The binder, a 94-residue minibinder, covered a largely helical surface of the Spo0E-like sporulation regulatory protein from Paenibacillus. Leucines and aromatic side chains ran along this surface, bordered by charged groups, many of them acidic.

Target sequence: MLAIHPIHRRLAEVVHMNLDQNGNLLIGNVELQMILKLLRENHDLVYKMDGLKELAFLAHEMCDMDWLMDLCAQIEALEAQMI

Starting binder sequence: QDLVEEFRDLYAAFYELAERFDRRGNGDARARIAVRRMRAVLRVAAFIIRGDDDDGNDAYRLSRKDLRRALEKFKELSEQILEGLRRREEEADD

Modelled complex:
Amino acid sequence: MLAIHPIHRRLAEVVHMNLDQNGNLLIGNVELQMILKLLRENHDLVYKMDGLKELAFLAHEMCDMDWLMDLCAQIEALEAQMI
Amino acid sequence: QDLVEEFRDLYAAFYELAERFDRRGNGDARARIAVRRMRAVLRVAAFIIRGDDDDGNDAYRLSRKDLRRALEKFKELSEQILEGLRRREEEADD
């Protein structure tokens, strides 16, 4: 079973609730604003994860093990958001 | 000084250093690795600039504490690289 992040689940829900019987996506301005916000949140999530991994690599190279442990905990917390 | 601007300044200094070594055909691998790491962190730190307004949903951004610590570690790394380069140049100049 694949874990799904709440951002992706909310995007799927907006689409699902706005499909017509032919599979056309019919959205108004309210739904568009929800989608745009979710796209921004997805961008921020991906870049935070990538950034945390880069910082963890730096912490390891510089032998800052306390910082590395904190960064790994942050990575694990983000991964735990996936249900 | 803005944290993102500090990263940009440090990144530019490292990039110039790496370019000088590449032009001489003797690139320092640590300098290139540091430039690569700073570029990646600078990309993420740009969210802080764009999120200058407090949108309250910063759970998906790097903390200023972590960015400050990254800056400190990159400064330490740059000093080590520059020190090693000065020693090599002095030894070559016998």

The binder's second helix lay across target Y47, E54, L55 and F57, the following loop reached target D44 and K48, and the third helix met target M62, D64 and W67. Every structure described here, and every rise, fall or lack of change in affinity, was computed rather than measured. Each variant was compared with the parent sequence, the best design up to that point. Residues belong to the binder unless marked as the target's.

The first variant, A59G/A70Q/L77M, had much lower predicted affinity. In the parent sequence, the backbone of A59 hydrogen-bonded to target K48, A70 rested on target W67, and L77 touched target M62. The variant could not be placed reliably on the target, so no one substitution could be blamed.

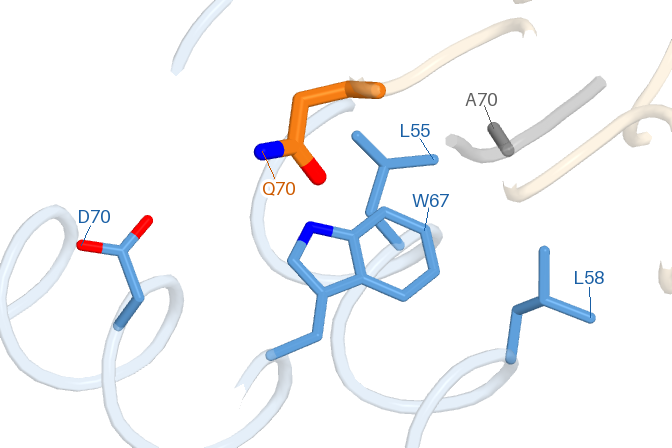
A70Q overlaid on the parent's pose near target L55, L58, W67 and D70, with the old side chain gray, the new one orange and target residues blue. Each close-up shows one of several predicted models, with close polar atoms joined by dashes; the text counts only contacts that most of the models share.

R37E also caused a large decrease in predicted affinity. R37 had formed a salt bridge with target E54 and leaned on target F57, whereas the variant had no dependable binding mode. Glutamate was probably repelled by target E54 and E61.

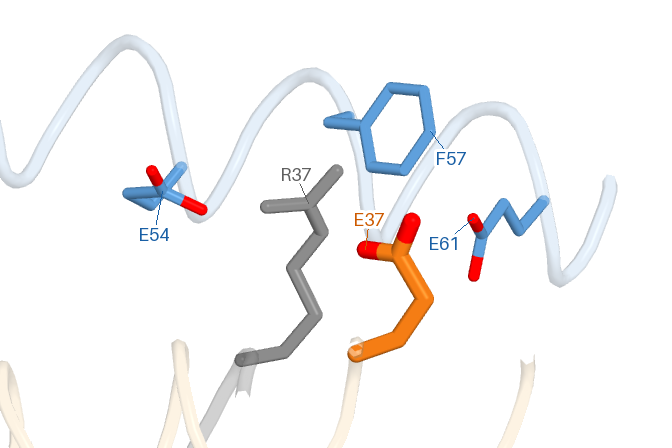
R37E overlaid on the parent's pose beside target E54, F57 and E61.

With Y60F/E76R, predicted affinity decreased. Phenylalanine kept the tyrosine's packing against target H5, I7, D44, L45 and L78, while R76 lost the glutamate's contact with target M62. Either that loss or the missing hydroxyl could have contributed.

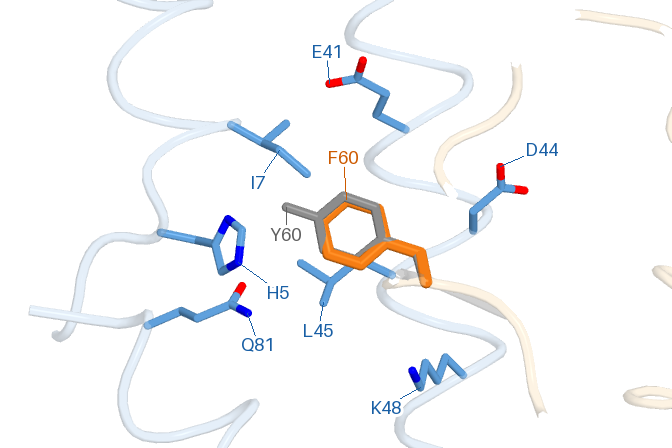
Y60F among target H5, I7, D44, L45 and K48.

Y60A/F74M left predicted affinity essentially unchanged. Alanine retained only the contact with target D44, and M74 took the phenylalanine's place against target L58. The binder shifted, and R43 replaced R37 as the partner of target E54, perhaps compensating for the missing ring. The starting design remained the parent sequence.

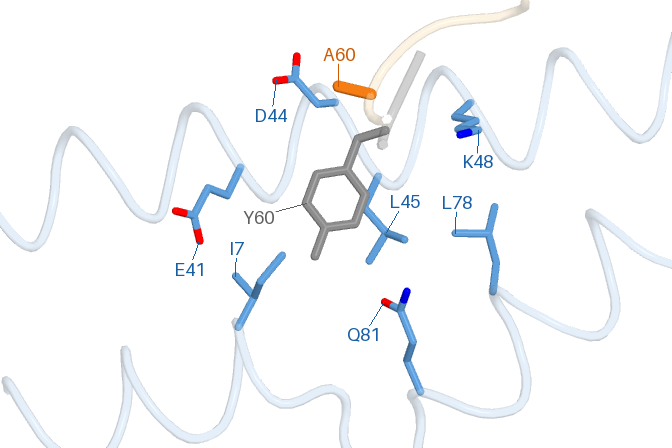
Y60A near target I7, D44, L45 and L78.

For R37Q/A59K, predicted affinity was higher. Q37 gave up the arginine's contacts with target E54 and F57, instead hydrogen-bonding to the backbone of target E61 and touching target M62. K59 preserved the backbone bond to target K48. As the binder repositioned, R36 paired with target E61 and A40 settled against target F57 and L58. A neutral amide plausibly suited this acidic edge, although the substitutions were not tested separately. Both were carried forward as the new parent sequence.

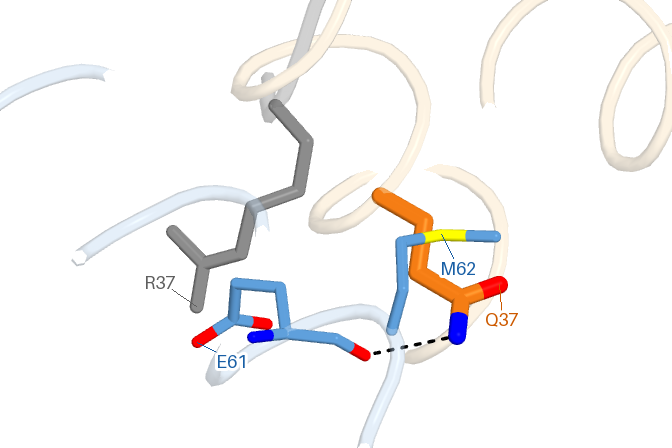
R37Q beside target E61 and M62, with the old binder overlaid on the new pose.

Predicted affinity fell sharply with V41I/R43Y. Tyrosine lay against target D50 and E54 but could not reproduce the arginine's salt bridge to the latter, and I41 lost the valine's marginal contact with target L58. The binder moved, separating R36 and Q37 from target E61. The lost charge pairs were a likely cost.

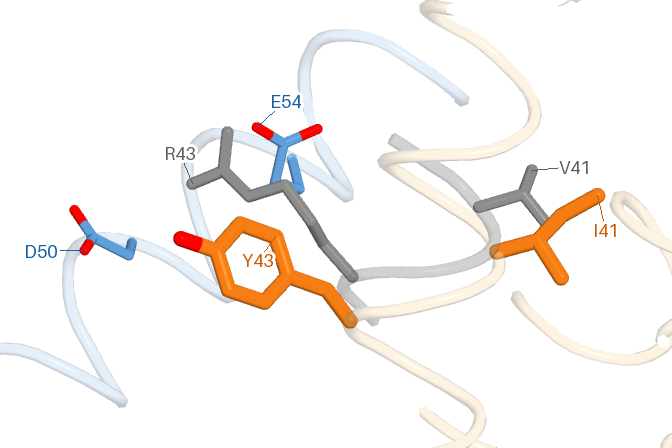
R43Y and V41I with target D50 and E54, the old binder overlaid on the new pose.

The L62Y/E76D variant had lower predicted affinity. L62 had covered the nonpolar patch of target G51, L52 and L55. Tyrosine kept these contacts and added a hydrogen bond to the backbone of target Y47, while D76 merely grazed target M62. However, A40 lost contact with target L58 and E61, suggesting that the larger ring may have disturbed the neighboring helix.

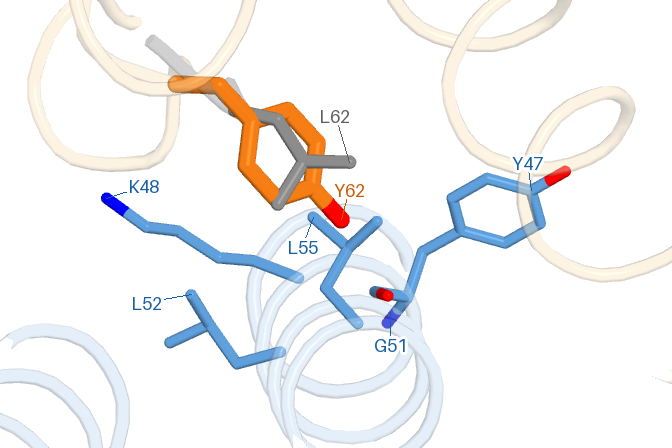
L62Y against target Y47, K48, G51, L52 and L55.

F47K alone decreased predicted affinity. The phenylalanine had spread over target Y47, D50, G51 and E54, whereas lysine missed target D50 and G51. R36 and Q37 also let go of target E61. A flexible chain may have seated the helix less well than a flat ring, despite the acidic groups nearby.

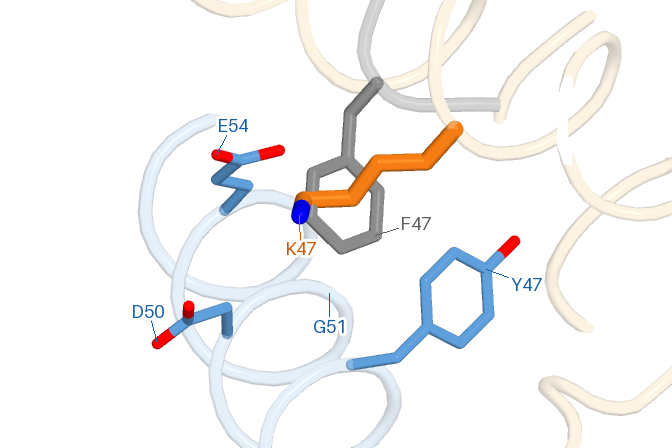
F47K beside target Y47, D50, G51 and E54.

A70V made no appreciable difference to predicted affinity. Valine turned the alanine's light contacts with target L58 and W67 into firmer packing, but D55 lost its salt bridge to target R40. These effects may have cancelled, and alanine was retained.

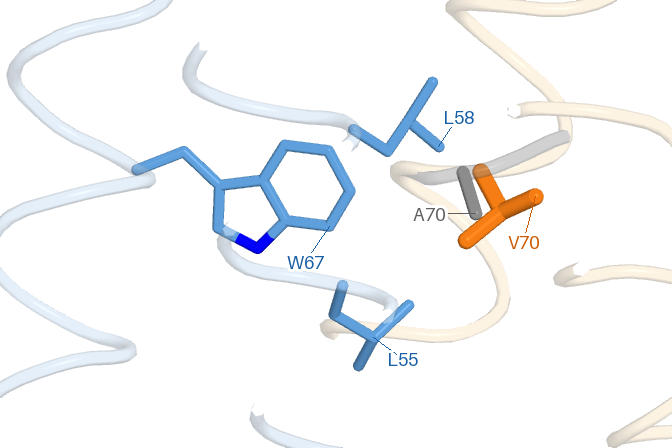
A70V near target L55, L58 and W67.

V44F/D55E/K73F produced a large drop in predicted affinity. V44 had fitted against target E54, L55 and L58, while D55 and K73 had formed salt bridges with target R40 and D64, respectively. No credible complex emerged for the variant. Crowding by F44 and removal of the lysine's charge were both possible causes.

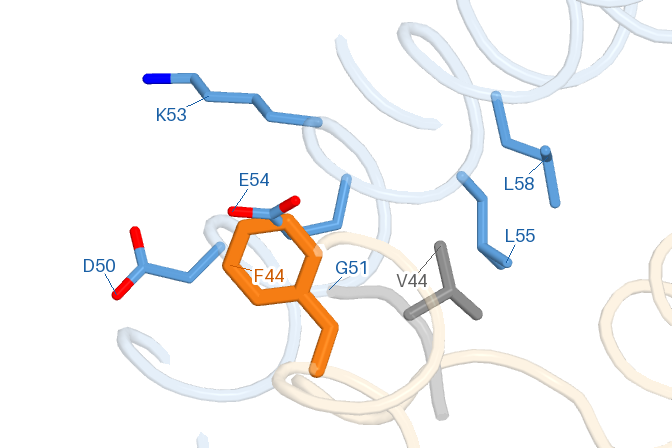
V44F overlaid on the parent's pose near target G51, E54, L55 and L58.

Predicted affinity was lower for F47H/L62F. H47 kept the backbone bond and packing with target Y47 but lost the phenylalanine's other contacts. F62 covered the same patch as leucine and also reached target K48, while R36 and Q37 came away from target E61. As with tyrosine, a ring at position 62 may have been too bulky, although the histidine confounded the comparison.

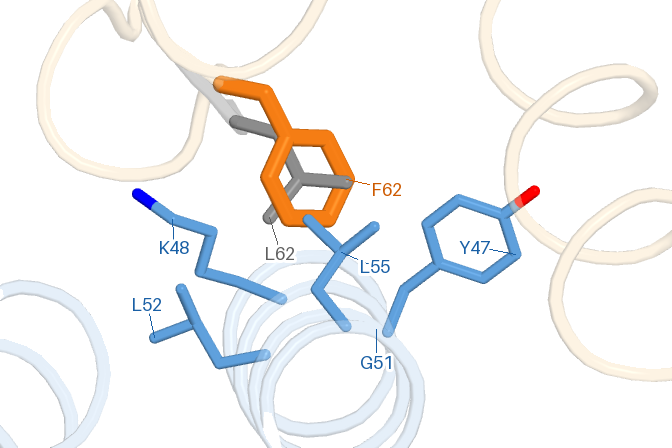
L62F against target Y47, K48, G51, L52 and L55.

With Q37F/L62E, predicted affinity decreased greatly. The variant had no trustworthy pose, but phenylalanine could not have supplied the glutamine's side-chain hydrogen bond to target E61. Glutamate would also have put a charge where leucine had covered target L52 and L55, probably at a cost in lost hydration.

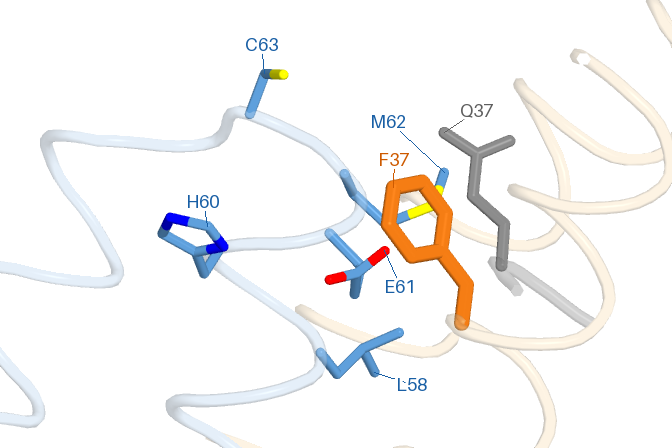
Q37F overlaid on the parent's pose near target L58, E61 and M62.

F47D/I48L/E76K held predicted affinity at about the parent's level. D47 lost all the phenylalanine's contacts, L48 lost a faint one with target Y47, and K76 newly reached target M62. In the shifted complex, R36 switched from target E61 to target E54. The contacts did not clearly explain this tolerance, but a ring at position 47 was evidently dispensable in this arrangement. The parent sequence was kept.

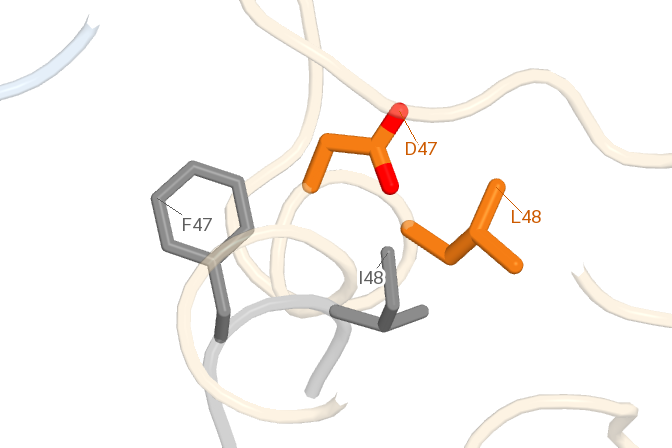
F47D and I48L, with the old binder overlaid on the new pose and no target residue close enough to draw.

R43K/F47L lowered predicted affinity. Although still positive, K43 lay against target Y47 instead of pairing with target E54, and L47 only brushed target D44 and Y47. Q37 lost its contacts as well. Arginine's longer reach and broader charged group may have suited the glutamate better.

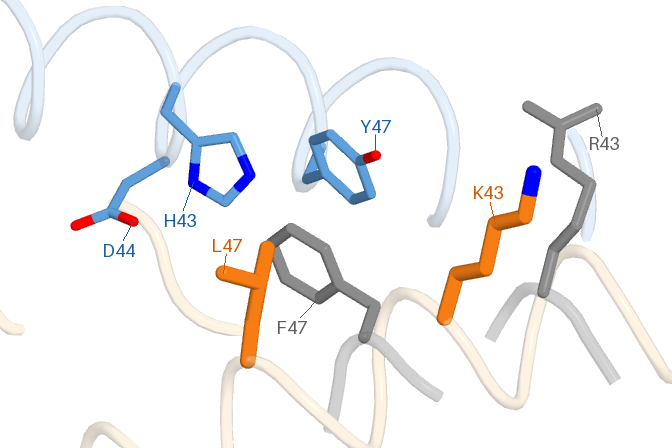
R43K and F47L near target H43, D44 and Y47, with the old binder overlaid on the new pose.

A decrease in predicted affinity likewise followed R36F/R43K. Neither new side chain made a lasting contact, so the salt bridges to target E61 and E54 both disappeared. This supported a role for the arginines without separating their contributions.

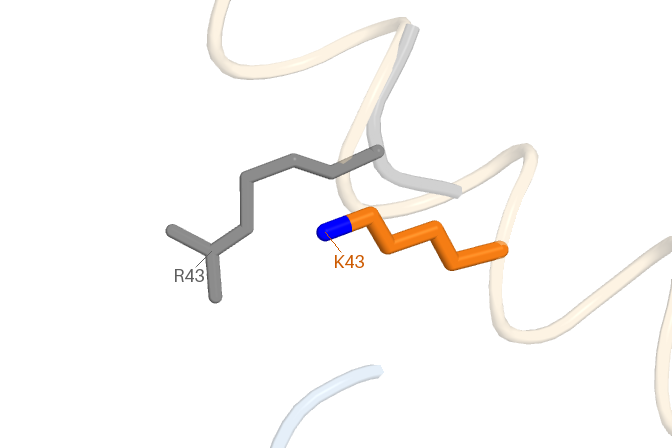
R43K, with the old binder overlaid on the new pose and no target residue close enough to draw.

A18E/Y60E/R61Y had lower predicted affinity than the parent sequence. Position 18 stayed clear of the target. E60 abandoned the tyrosine's packing on target I7, D44 and L45, while Y61 hydrogen-bonded to target D44, where arginine had only skimmed target K48. The binder shifted, and R36 and Q37 lost target E61. Because an earlier variant had tolerated alanine at position 60, ring loss alone was an unconvincing explanation.

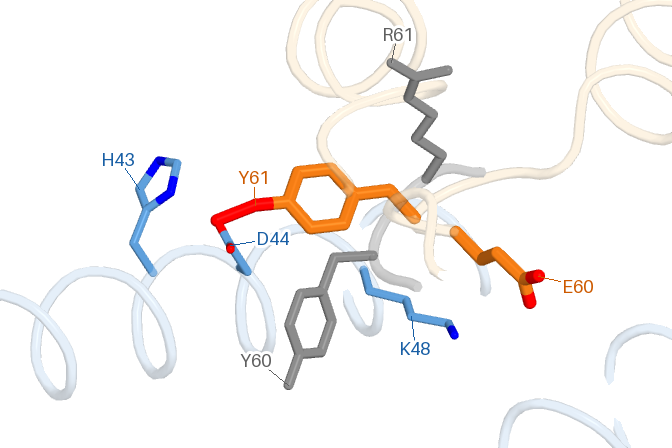
Y60E and R61Y near target H43, D44 and K48, with the old binder overlaid on the new pose.

K73H increased predicted affinity. Histidine kept the lysine's packing against target M62, D64 and W67, and exchanged the salt bridge to target D64 for a hydrogen bond. Its compact, more rigid ring may have fitted beside the tryptophan while still satisfying the aspartate. H73 joined the parent sequence.

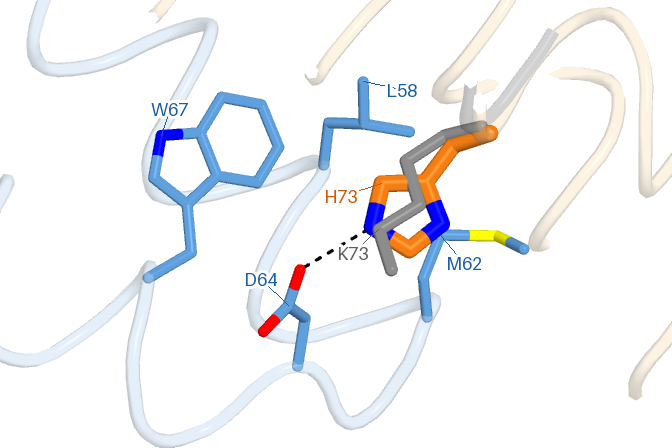
K73H among target L58, M62, D64 and W67.

Predicted affinity rose with V44A/F47H/G56L. Alanine touched target L55 and L58 more lightly than valine had. H47 covered target Y47, D50 and G51, as phenylalanine had, and added hydrogen bonds to the backbone of target Y47 and G51. L56 lay against target D44 and Y47, where glycine had made no stable contact. Since histidine had also appeared in a variant with lower predicted affinity, its value probably depended on its neighbors, and the smaller A44 may have let it approach more closely. All three substitutions were carried forward.

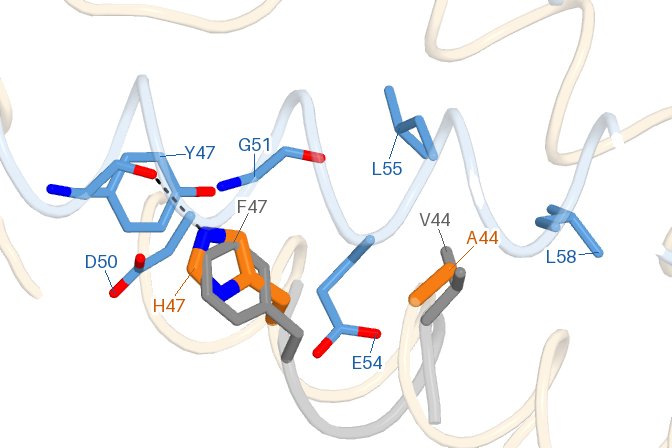
F47H and V44A against target Y47, D50, G51, E54, L55 and L58.

For R24I/R39I/R61Y, predicted affinity was much lower. Positions 24 and 39 made no persistent target contact before or after. Y61 traded the arginine's slight contact with target K48 for hydrogen bonds to target H43 and D44, but the binder shifted, and R36 and Q37 lost target E61. Removing three arginines may also have weakened attraction to this acidic surface.

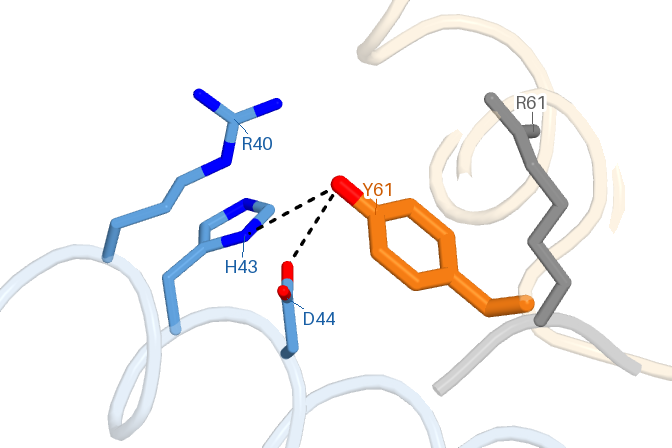
R61Y near target R40, H43 and D44.

The best design overall therefore carried R37Q/V44A/F47H/G56L/A59K/K73H. Its interface was modelled with confidence, and its predicted affinity was much higher than that of the starting design.

Final binder sequence: QDLVEEFRDLYAAFYELAERFDRRGNGDARARIAVRQMRAVLRAAAHIIRGDDDDLNDKYRLSRKDLRRALEHFKELSEQILEGLRRREEEADD

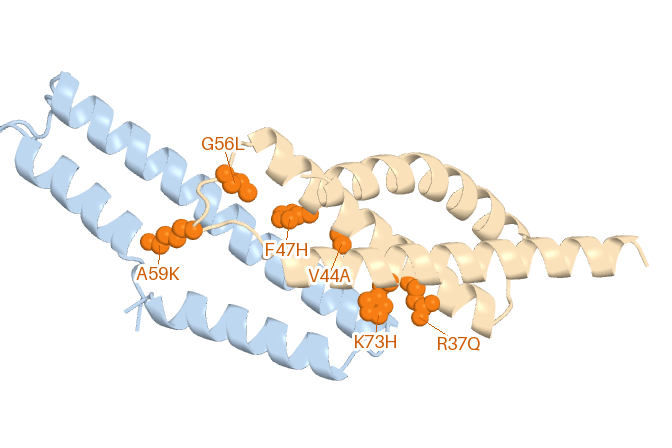
The final complex, with the target pale blue, the binder pale orange and side chains that differ from the start shown as orange spheres.

For this target, the predictions favored arginines at binder positions 36 and 43, facing target E61 and E54, with a neutral hydrogen-bond donor at 37. Small residues at 40 and 44 lay against the central helix, and leucine at 62 covered target G51, L52 and L55. Histidine was favored at 73, beside target D64 and W67, and at 47 when accompanied by A44 and L56. The backbone at 59 held target K48, while positions 60 and 70 allowed some variation in size. The clearest substitutions to avoid were glutamate at 37 and lysine at 47. On the less direct evidence of combined substitutions, the predictions also disfavored replacing R43, adding bulk at 44, placing a ring or charge at 62, and introducing tyrosine at 61, even where such changes created new contacts.